# Interface substitutions in an antibody Fv against a bacterial DNA-binding protein

The target was a bacterial DNA-binding protein: MIEDNSWNWELRLLTRAEVEAIFGFPTRRYLEIVAGTGTGPIEIRIGRTVRYKASDVQAWIEQHRAARQP

The starting Fv, numbered sequentially along each chain, was: VH: QVQLVQSGAEVKKPGSSVKVSCKASGGSFSARPISWVRQAPGQGLEWMGGILSLIAIKNYAQKFQGRVTITADESTSTAYMELSSLRSEDTAVYYCARSGKGYSLESMEVWGQGTTVTVSS VL: QSVLTQPPSVSEAPRQRVTISCSGSSSNIGSGNVNWYQQLPGKAPKLLIYYNDDRASGVSDRFSGSKSGTSASLAISGLQSEDEADYYCAASGRNIPAQVFGGGTQLTVL

Backbone model:
């Protein structure tokens, strides 16, 4: 099946807005707030720009999903 | 609440193409993956491809590469799947499906009603 | 060849418990999450389990999922006649939205 394309998704860099839209966080500033407390997904900073690796967001969600009901 | 409504049944001749539409209502469109899954009579489910239009990512199953095209129109909240060079073995029910709310992008929580495509030989 | 292997059929008596296996590889189940779908005759599939062991909204707690290594399992307890259906495992591996399905398992409640 399609195995090599998962590397493109895993390495895909997303903006905070894209992460919040795709993963359905409750507020637009949620990632800024958790970044300020050091509890958010791993950030990639290039100058003033913040990006998230899609796989790091998924790993962070997995670690925190036990408290949520779908 | 999200619903997916697909276009109606089609009868096609071998060698032609079919384009199935999938209109989403009641929710955000571009930020959740939409997949296309087919099921031939008496057979299992087969993933054909999918799209996440917010970040312009698409994937097609290897089996359909070169014959399938998946697109989305954000202004109408409609996804499309076009399958070309139809053969009798493409006779199947074609479903669109969308990831639901929450953190799971790969789970297909909302399904269209299915579109029967018959390729008469 | 099928990437995810399920038994073609399983059967069990009412009120009993059945498990449906799903065997994959490091490139799918081993590196991603497993979802389970129920398909009643003539119906579209319905999501039962996602993220290996989370139940979808409205799904009875008689259904449970688990994953170990490159294999996954769906368990159904307290079997009822309305549980007769086809059951599919699916996994995305590393490449969202791409997925692979198992071949499906037909459950009969005797």
């Amino acid at each position: 099946m399609i195995e090599d394309n998962s590397w493109n998704w895993e390495l895909r860099l997303l903006t905070r807005a894209e992460v919040e839209a795709i993963f359905g966080f409750p507020t637009r500033r949620y990632l800024e707030i958790v970044a300020g407390t050091g509890t958010g997904p791993i950030e990639i900073r290039i100058g003033r720009t913040v990006r998230y690796k899609a796989s790091d967001v998924q790993a962070w969600i997995e670690q925190h999903r036990a408290a949520r009901q779908p | 609440q999200v619903q997916l409504v697909q276009s109606g049944a089609e009868v096609k001749k071998p060698g032609s193409s079919v384009k199935v539409s999938c209109k989403a209502s009641g929710g955000s469109f571009s930020a959740r993956p939409i997949s296309w899954v087919r099921q031939a009579p008496g057979q299992g489910l087969e993933w054909m491809g999918g799209i996440l239009s917010l970040i312009a990512i698409k994937n097609y199953a290897q089996k359909f590469q070169g014959r399938v095209t998946i697109t989305a129109d954000e202004s109408t909240s409609t996804a499309y799947m076009e399958l070309s060079s139809l053969r009798s073995e493409d006779t199947a029910v074609y479903y669109c499906a969308r990831s639901g709310k929450g953190y799971s992008l790969e789970s297909m929580e909302v399904w269209g009603q299915g579109t029967t495509v018959t390729v008469s030989s | 060849q099928s990437v995810l292997t399920q038994p073609p059929s399983v059967s069990e008596a009412p009120r009993q418990r059945v498990t449906i296996s799903c065997s994959g590889s490091s490139s799918n189940i081993g590196s991603g999450n497993v979802n389970w779908y129920q398909q009643l005759p003539g119906k579209a599939p319905k999501l039962l389990i996602y993220y290996n062991d989370d139940r979808a909204s409205g799904v009875s707690d008689r259904f449970s999922g688990s994953k170990s290594g490159t294999s996954a399992s769906l368990a159904i307890s307290g079997l009822q006649s309305e549980d007769e259906a086809d059951y599919y495992c699916a996994a995305s591996g590393r490449n969202i939205p791409a997925q692979v399905f198992g071949g499906g398992t037909q459950l009969t409640v005797l």

Every structure and effect on binding described here came from computation, and none was measured.

## The loops around target Trp7

The first step made VL p.Pro97Leu in CDR-L3. The proline's contacts were unknown, since the starting Fv could not be placed reliably. The substitution increased predicted affinity, and the variant became the incumbent, the design on which subsequent changes were made. VL Leu97 lay against target Trp7, probably offering the indole ring more hydrophobic surface.

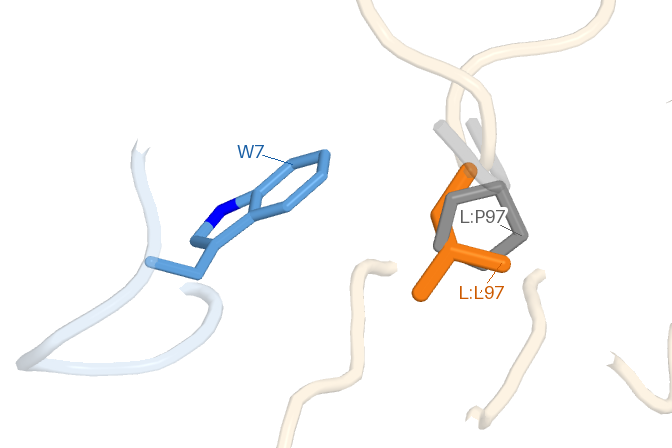
VL p.Pro97Leu beside target Trp7, with the old side chain gray, the new one orange and the target blue. Here and below, any dashes link polar atoms that lie close in one sampled model; the text counts only contacts that most of the models share.

Step 2, VH p.Ile57Met, altered a CDR-H2 residue that touched target Trp7 and Trp9. The variant was expected to bind much as before, and the incumbent stayed. Methionine contacted target Trp9 and Arg12, apparently an even trade.

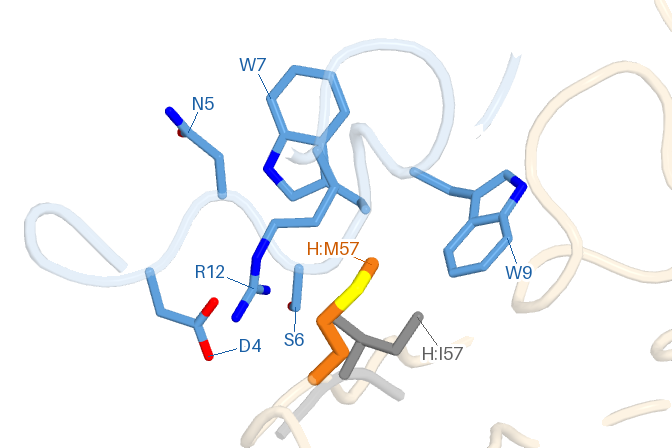
VH p.Ile57Met near target Trp7, Trp9 and Arg12.

Step 3 combined VH p.Ile57Val/p.Leu105Gly with VL p.Ile96Phe. Each original residue touched target Trp9, while VH Ile57 also met target Trp7, and VH Leu105 met target Ile22 and Phe23. The prediction was far poorer binding, and the set was dropped. No reliable pose remained. Glycine may have emptied a hydrophobic contact, although its effect was not isolated.

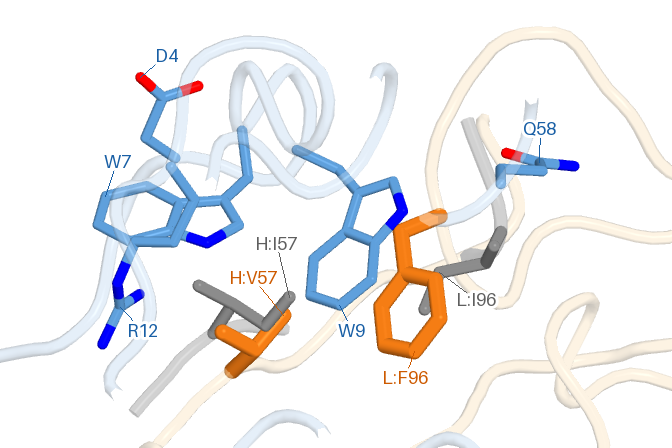
VH p.Ile57Val and VL p.Ile96Phe near target Trp7, Trp9 and Gln58.

Step 4, VH p.Lys58Arg, replaced a lysine that grazed target Glu3, Asp4 and Trp7. The modeled complex suggested tighter binding, and the substitution was kept. The arginine's backbone hydrogen-bonded to target Trp7, and VH Asn59 and Tyr60 gained hydrogen bonds to target Asn5, although VH Tyr103 left target Phe23. Arginine perhaps seated CDR-H2 better along the target's N-terminal segment.

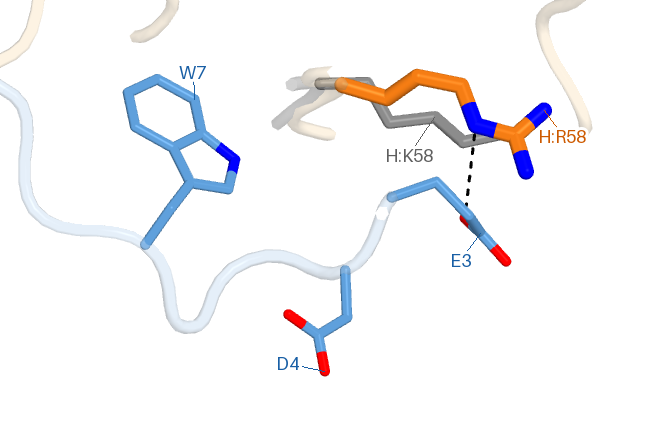
VH p.Lys58Arg beside target Glu3, Asp4 and Trp7.

## CDR-H2, from target Ile22 to the N-terminal segment

Step 5 joined VH p.Ile55Glu/p.Leu105Arg to VL p.Asn95Leu. VH Ile55 had nestled among target Arg12, Leu14, Glu18 and Ile22, its backbone hydrogen-bonded to that arginine. VH Leu105 had touched target Trp9, Ile22 and Phe23, and VL Asn95 target Trp7. Predicted affinity fell sharply, and the incumbent stood. The variant could not be placed with confidence, plausibly because charges were costly to bury in a largely nonpolar patch.

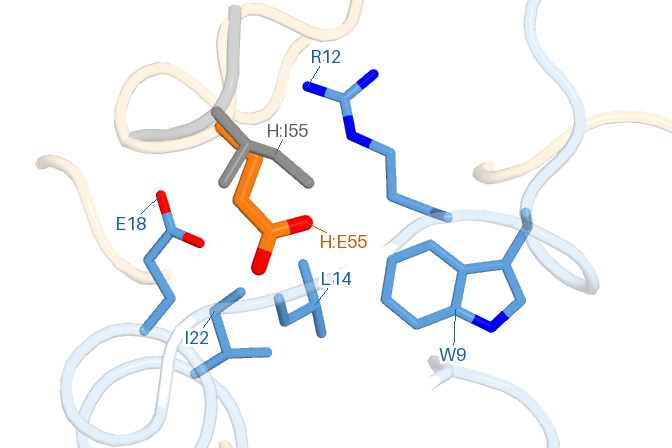
VH p.Ile55Glu, laid onto the earlier design's pose, near target Arg12, Leu14, Glu18 and Ile22.

Step 6 made VH p.Ala31Pro/p.Leu52Phe/p.Leu54Phe. VH Ala31 had rested on target Ala21, VH Leu52 had brushed target Ile22, and VH Leu54 had covered target Glu18 and Ile22. The variant was expected to bind less avidly and was set aside. Its pose was uncertain; the aromatic rings may have crowded the target helix, or proline may have distorted CDR-H1.

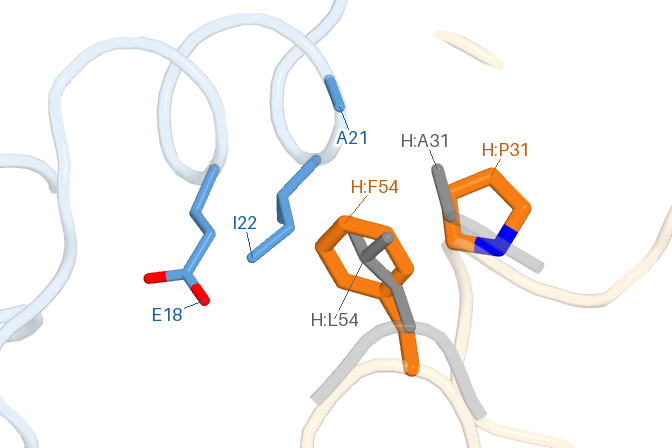
VH p.Ala31Pro/p.Leu54Phe beside target Glu18, Ala21 and Ile22.

Step 7 paired VH p.Arg58Lys with VL p.Leu97Ile, both at positions contacting target Trp7. The computed result was poorer binding, and neither was retained. Isoleucine still touched that tryptophan, while lysine kept the backbone bond to it and added a salt bridge to target Asp4 and backbone pairing with target Asn5. VH Asn59 lost its bond to target Asn5, but on balance the contacts did not explain the decline.

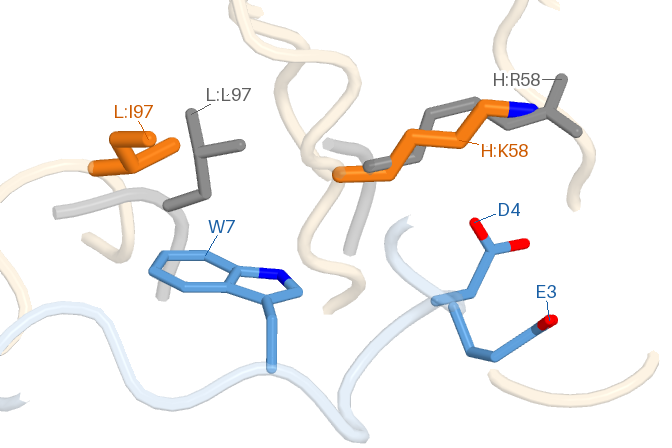
VH p.Arg58Lys and VL p.Leu97Ile near target Glu3, Asp4 and Trp7.

Step 8 combined VH p.Arg58Lys/p.Asn59Trp with VL p.Asp54Leu. Both VH residues had contacted target Trp7, the asparagine also bonding to target Asn5, while the aspartate formed a salt bridge with target Arg65. The model indicated looser binding, leaving the incumbent unchanged. The new tryptophan met target Trp7, but the salt bridge, hydrogen bonds to target Asn5 and the VL Leu97 contact disappeared. Added hydrophobicity probably could not repay these losses.

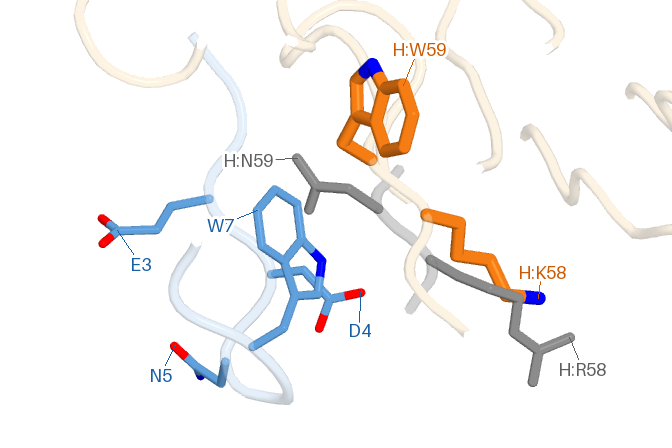
VH p.Arg58Lys/p.Asn59Trp beside target Asp4, Asn5 and Trp7.

## CDR-H3 at target Phe23 and the C-terminal helix

Step 9 made VH p.Ser30Arg/p.Leu105Met. The serine had no persistent partner, whereas the leucine touched target Trp9, Ile22 and Phe23. The pair increased predicted affinity and entered the incumbent. Arginine found no steady partner, and methionine retained only target Phe23. However, VH Lys101 now touched target Gly24, VH Gly102 paired with the backbone of target Phe23, and VH Tyr103 hydrogen-bonded to that of target Ile61. Flexible methionine may have let CDR-H3 settle, though neither substitution was tested alone.

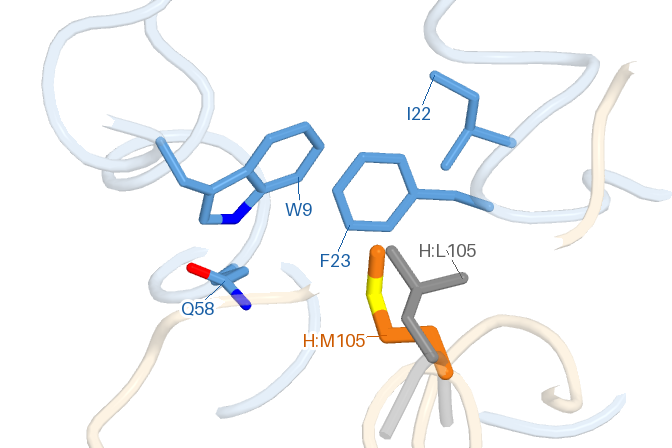
VH p.Leu105Met among target Trp9, Ile22 and Phe23.

Step 10 introduced VH p.Ala31Ser/p.Tyr103Gly. The alanine had touched target Ala21; the tyrosine had lain against target Ile61, Arg65 and Arg68 and bonded to their helix's backbone. The variant was expected to bind far less avidly and was discarded. No dependable pose emerged, most plausibly because the tyrosine's ring and hydroxyl had anchored the loop.

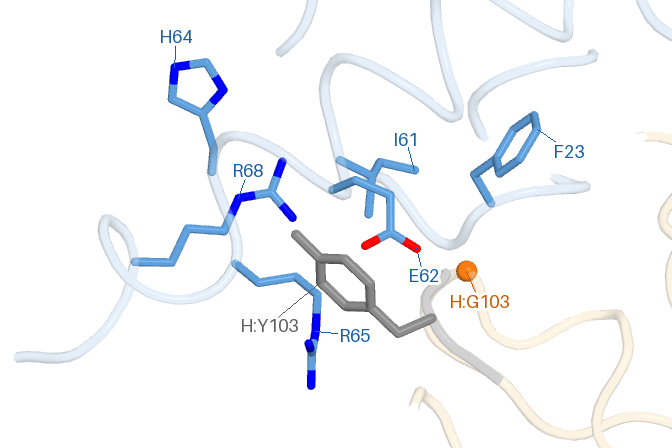
VH p.Tyr103Gly near target Ile61, His64, Arg65 and Arg68.

Step 11, VH p.Gly102Pro, changed the residue whose backbone paired with target Phe23. The prediction was much poorer binding, so glycine stayed. The complex could no longer be modeled confidently. Proline lacks an amide hydrogen and restricts backbone angles, either of which could have prevented the pairing.

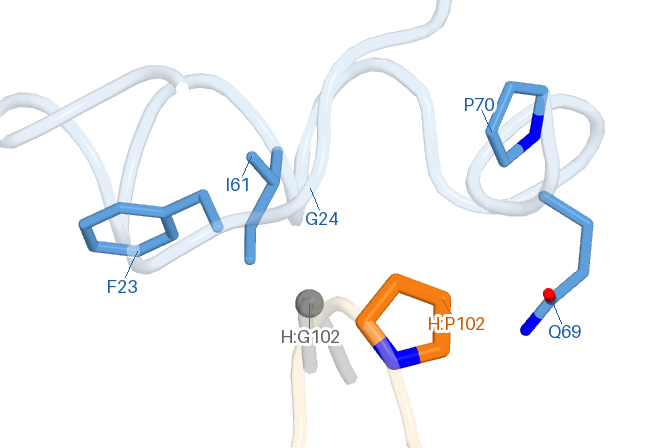
VH p.Gly102Pro, laid onto the earlier design's pose, near target Phe23, Gly24 and Ile61.

Step 12, VH p.Gly102Trp/p.Tyr103Ile, replaced that glycine together with the tyrosine on the target's C-terminal helix. Modeling suggested looser binding, and the incumbent remained. Tryptophan preserved the backbone pairing and reached target Phe25, Trp60 and Ile61, but isoleucine touched only target Arg65. Losing the tyrosine's hydrogen bonds may have outweighed the new packing.

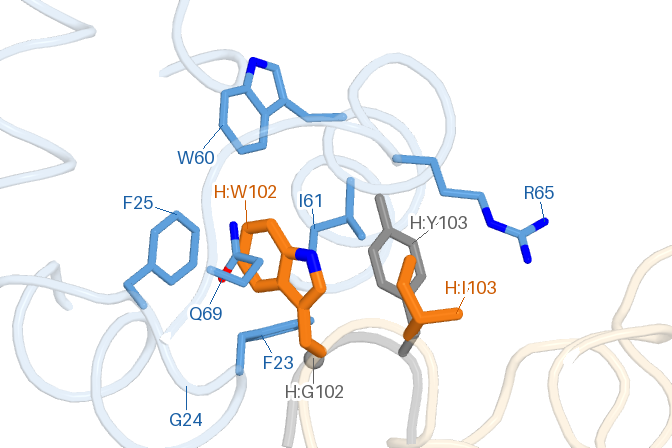
VH p.Gly102Trp/p.Tyr103Ile among target Phe23, Phe25, Trp60, Ile61 and Arg65.

## The interface margins and loop bases

Step 13 combined VH p.Leu52Met/p.Asn59His with VL p.Val100Leu. The leucine had touched target Ile22, the asparagine target Trp7, and the valine no target residue consistently. Predicted affinity decreased greatly, and the set was rejected. Those contacts survived, and histidine also reached target Asn5, so the contacts left the loss unexplained.

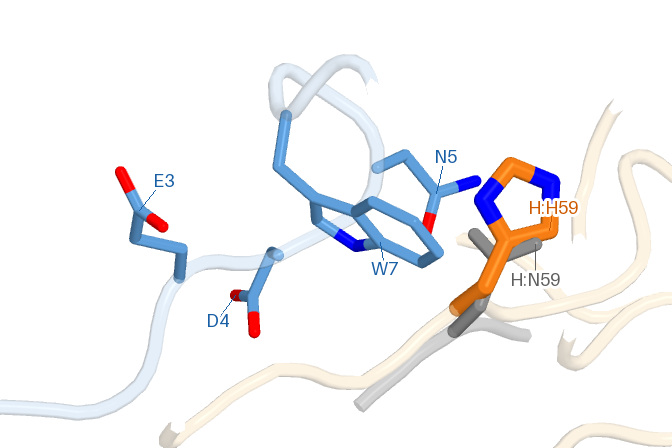
VH p.Asn59His beside target Asn5 and Trp7.

Step 14 paired VH p.Ser107Ala with VL p.Arg94Lys. The serine had no lasting target contact, while the arginine formed a salt bridge with target Glu10. The variant was expected to bind more avidly and became the incumbent. Alanine remained clear of the target, lysine only skimmed target Trp9 and Glu10, and VL Ile96 gained contact with target Trp7. The salt bridge thus seemed dispensable, perhaps offset by better CDR-L3 packing.

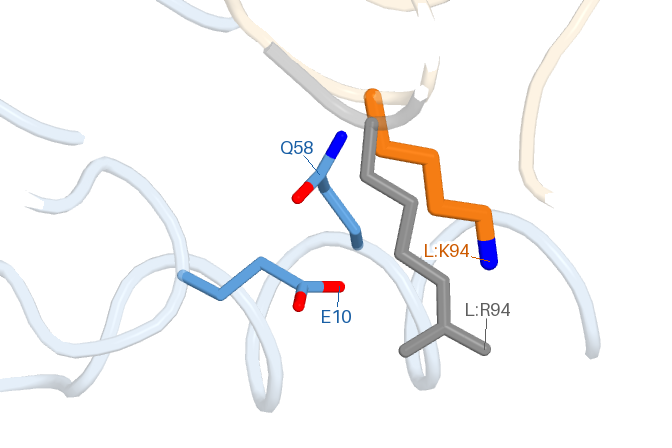
VL p.Arg94Lys near target Glu10 and Gln58.

Step 15, VH p.Ser99Thr/p.Met108Leu/p.Glu109Leu, altered residues at the base of CDR-H3, none in steady contact with the target. The computed result was improved binding, and all were carried forward. The replacements also stayed off the target, but VH Arg32 gained packing and a hydrogen bond at target Ile22, and VH Ile55 packed against target Arg12. The benefit was presumably indirect, through loop support, and could not be assigned to any single substitution.

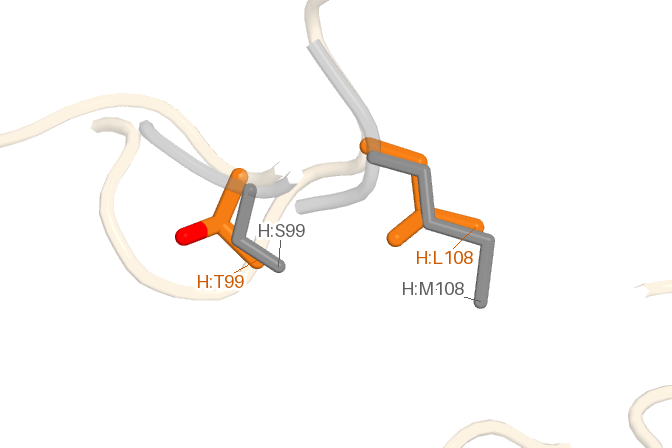
VH p.Ser99Thr/p.Met108Leu, with no target residue close enough to be drawn.

## VH Arg58 and the target's N-terminus

Step 16 made VH p.Arg58Val with VL p.Leu97Tyr. By then, the arginine touched target Ile2, formed a salt bridge with target Asp4 and bonded through its backbone to target Glu3, Asn5 and Trp7; the leucine rested on target Trp7. The model pointed to much looser binding, and neither was kept. Valine merely grazed target Glu3 and Asp4, tyrosine found no stable partner, and neighboring CDR-H2 contacts vanished. A short, uncharged side chain probably held this acidic segment poorly, though the tyrosine may have contributed.

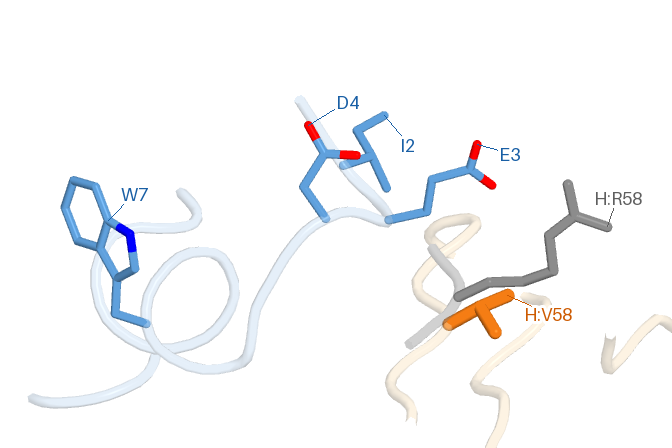
VH p.Arg58Val beside target Ile2, Glu3, Asp4 and Trp7.

Step 17, VH p.Arg58Tyr/p.Met105Trp, replaced the same arginine and the methionine on target Phe23. Predicted affinity dropped steeply, and the incumbent held. Tyrosine paired with the backbone of target Asn5 and Ser6, and tryptophan reached target Trp9, Ile22 and Phe23. However, the pose shifted, and the salt bridge and contacts with target Ile2 and Glu3 were lost, suggesting that the bulky rings fitted only by displacing the Fv.

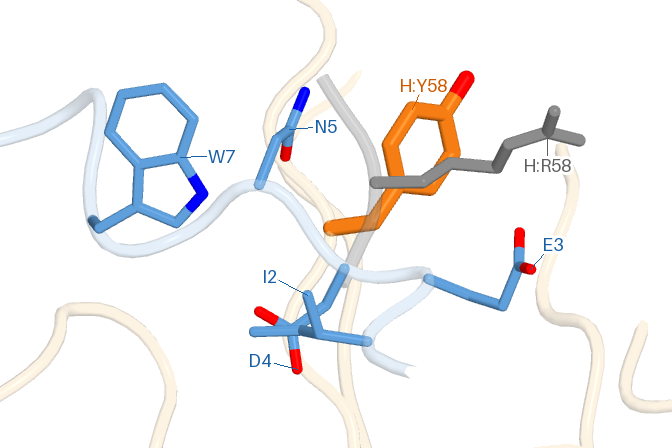
VH p.Arg58Tyr near target Ile2, Asp4, Asn5 and Trp7.

## The interface as a whole

The best design, from step 15, was predicted to bind far better than the start: VH: QVQLVQSGAEVKKPGSSVKVSCKASGGSFRARPISWVRQAPGQGLEWMGGILSLIAIRNYAQKFQGRVTITADESTSTAYMELSSLRSEDTAVYYCARTGKGYSMEALLVWGQGTTVTVSS VL: QSVLTQPPSVSEAPRQRVTISCSGSSSNIGSGNVNWYQQLPGKAPKLLIYYNDDRASGVSDRFSGSKSGTSASLAISGLQSEDEADYYCAASGKNILAQVFGGGTQLTVL

It carried VH p.Ser30Arg/p.Lys58Arg/p.Ser99Thr/p.Leu105Met/p.Ser107Ala/p.Met108Leu/p.Glu109Leu and VL p.Arg94Lys/p.Pro97Leu, and its interface was modeled with confidence.

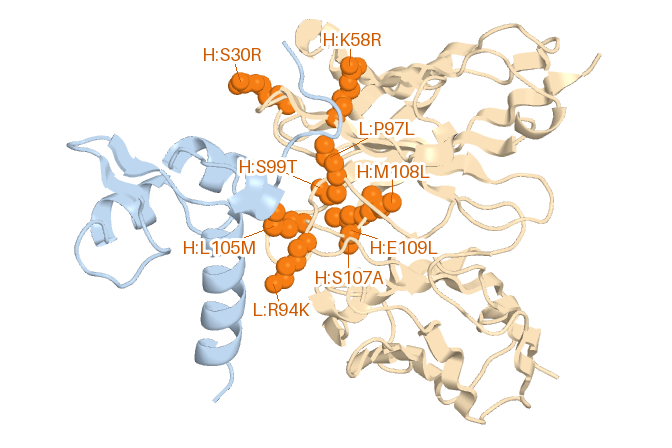
The final complex, with the target pale blue, the binder pale orange and side chains differing from the start as orange spheres.

The predictions favored aliphatic side chains around target Trp7 and Trp9, supplied by VL Leu97, VL Ile96 and VH Ile57. Along the target's acidic N-terminal segment they preferred VH Arg58, with VH Asn59 bonding to target Asn5. Target Ile22 and Phe23 suited medium-sized nonpolar residues, namely VH Leu54, Ile55 and Met105, alongside backbone pairing by VH Gly102. The target's C-terminal helix was held by the ring and hydroxyl of VH Tyr103, with VL Asp53 and Asp54 balancing target Arg65.

The predictions disfavored proline at VH 102. Less certainly, because the substitutions came in combination, they also argued against charges at VH 55 or 105, glycine or tryptophan at VH 105, aromatic bulk at VH 52 or 54, and replacing VH Arg58, Asn59 or Tyr103.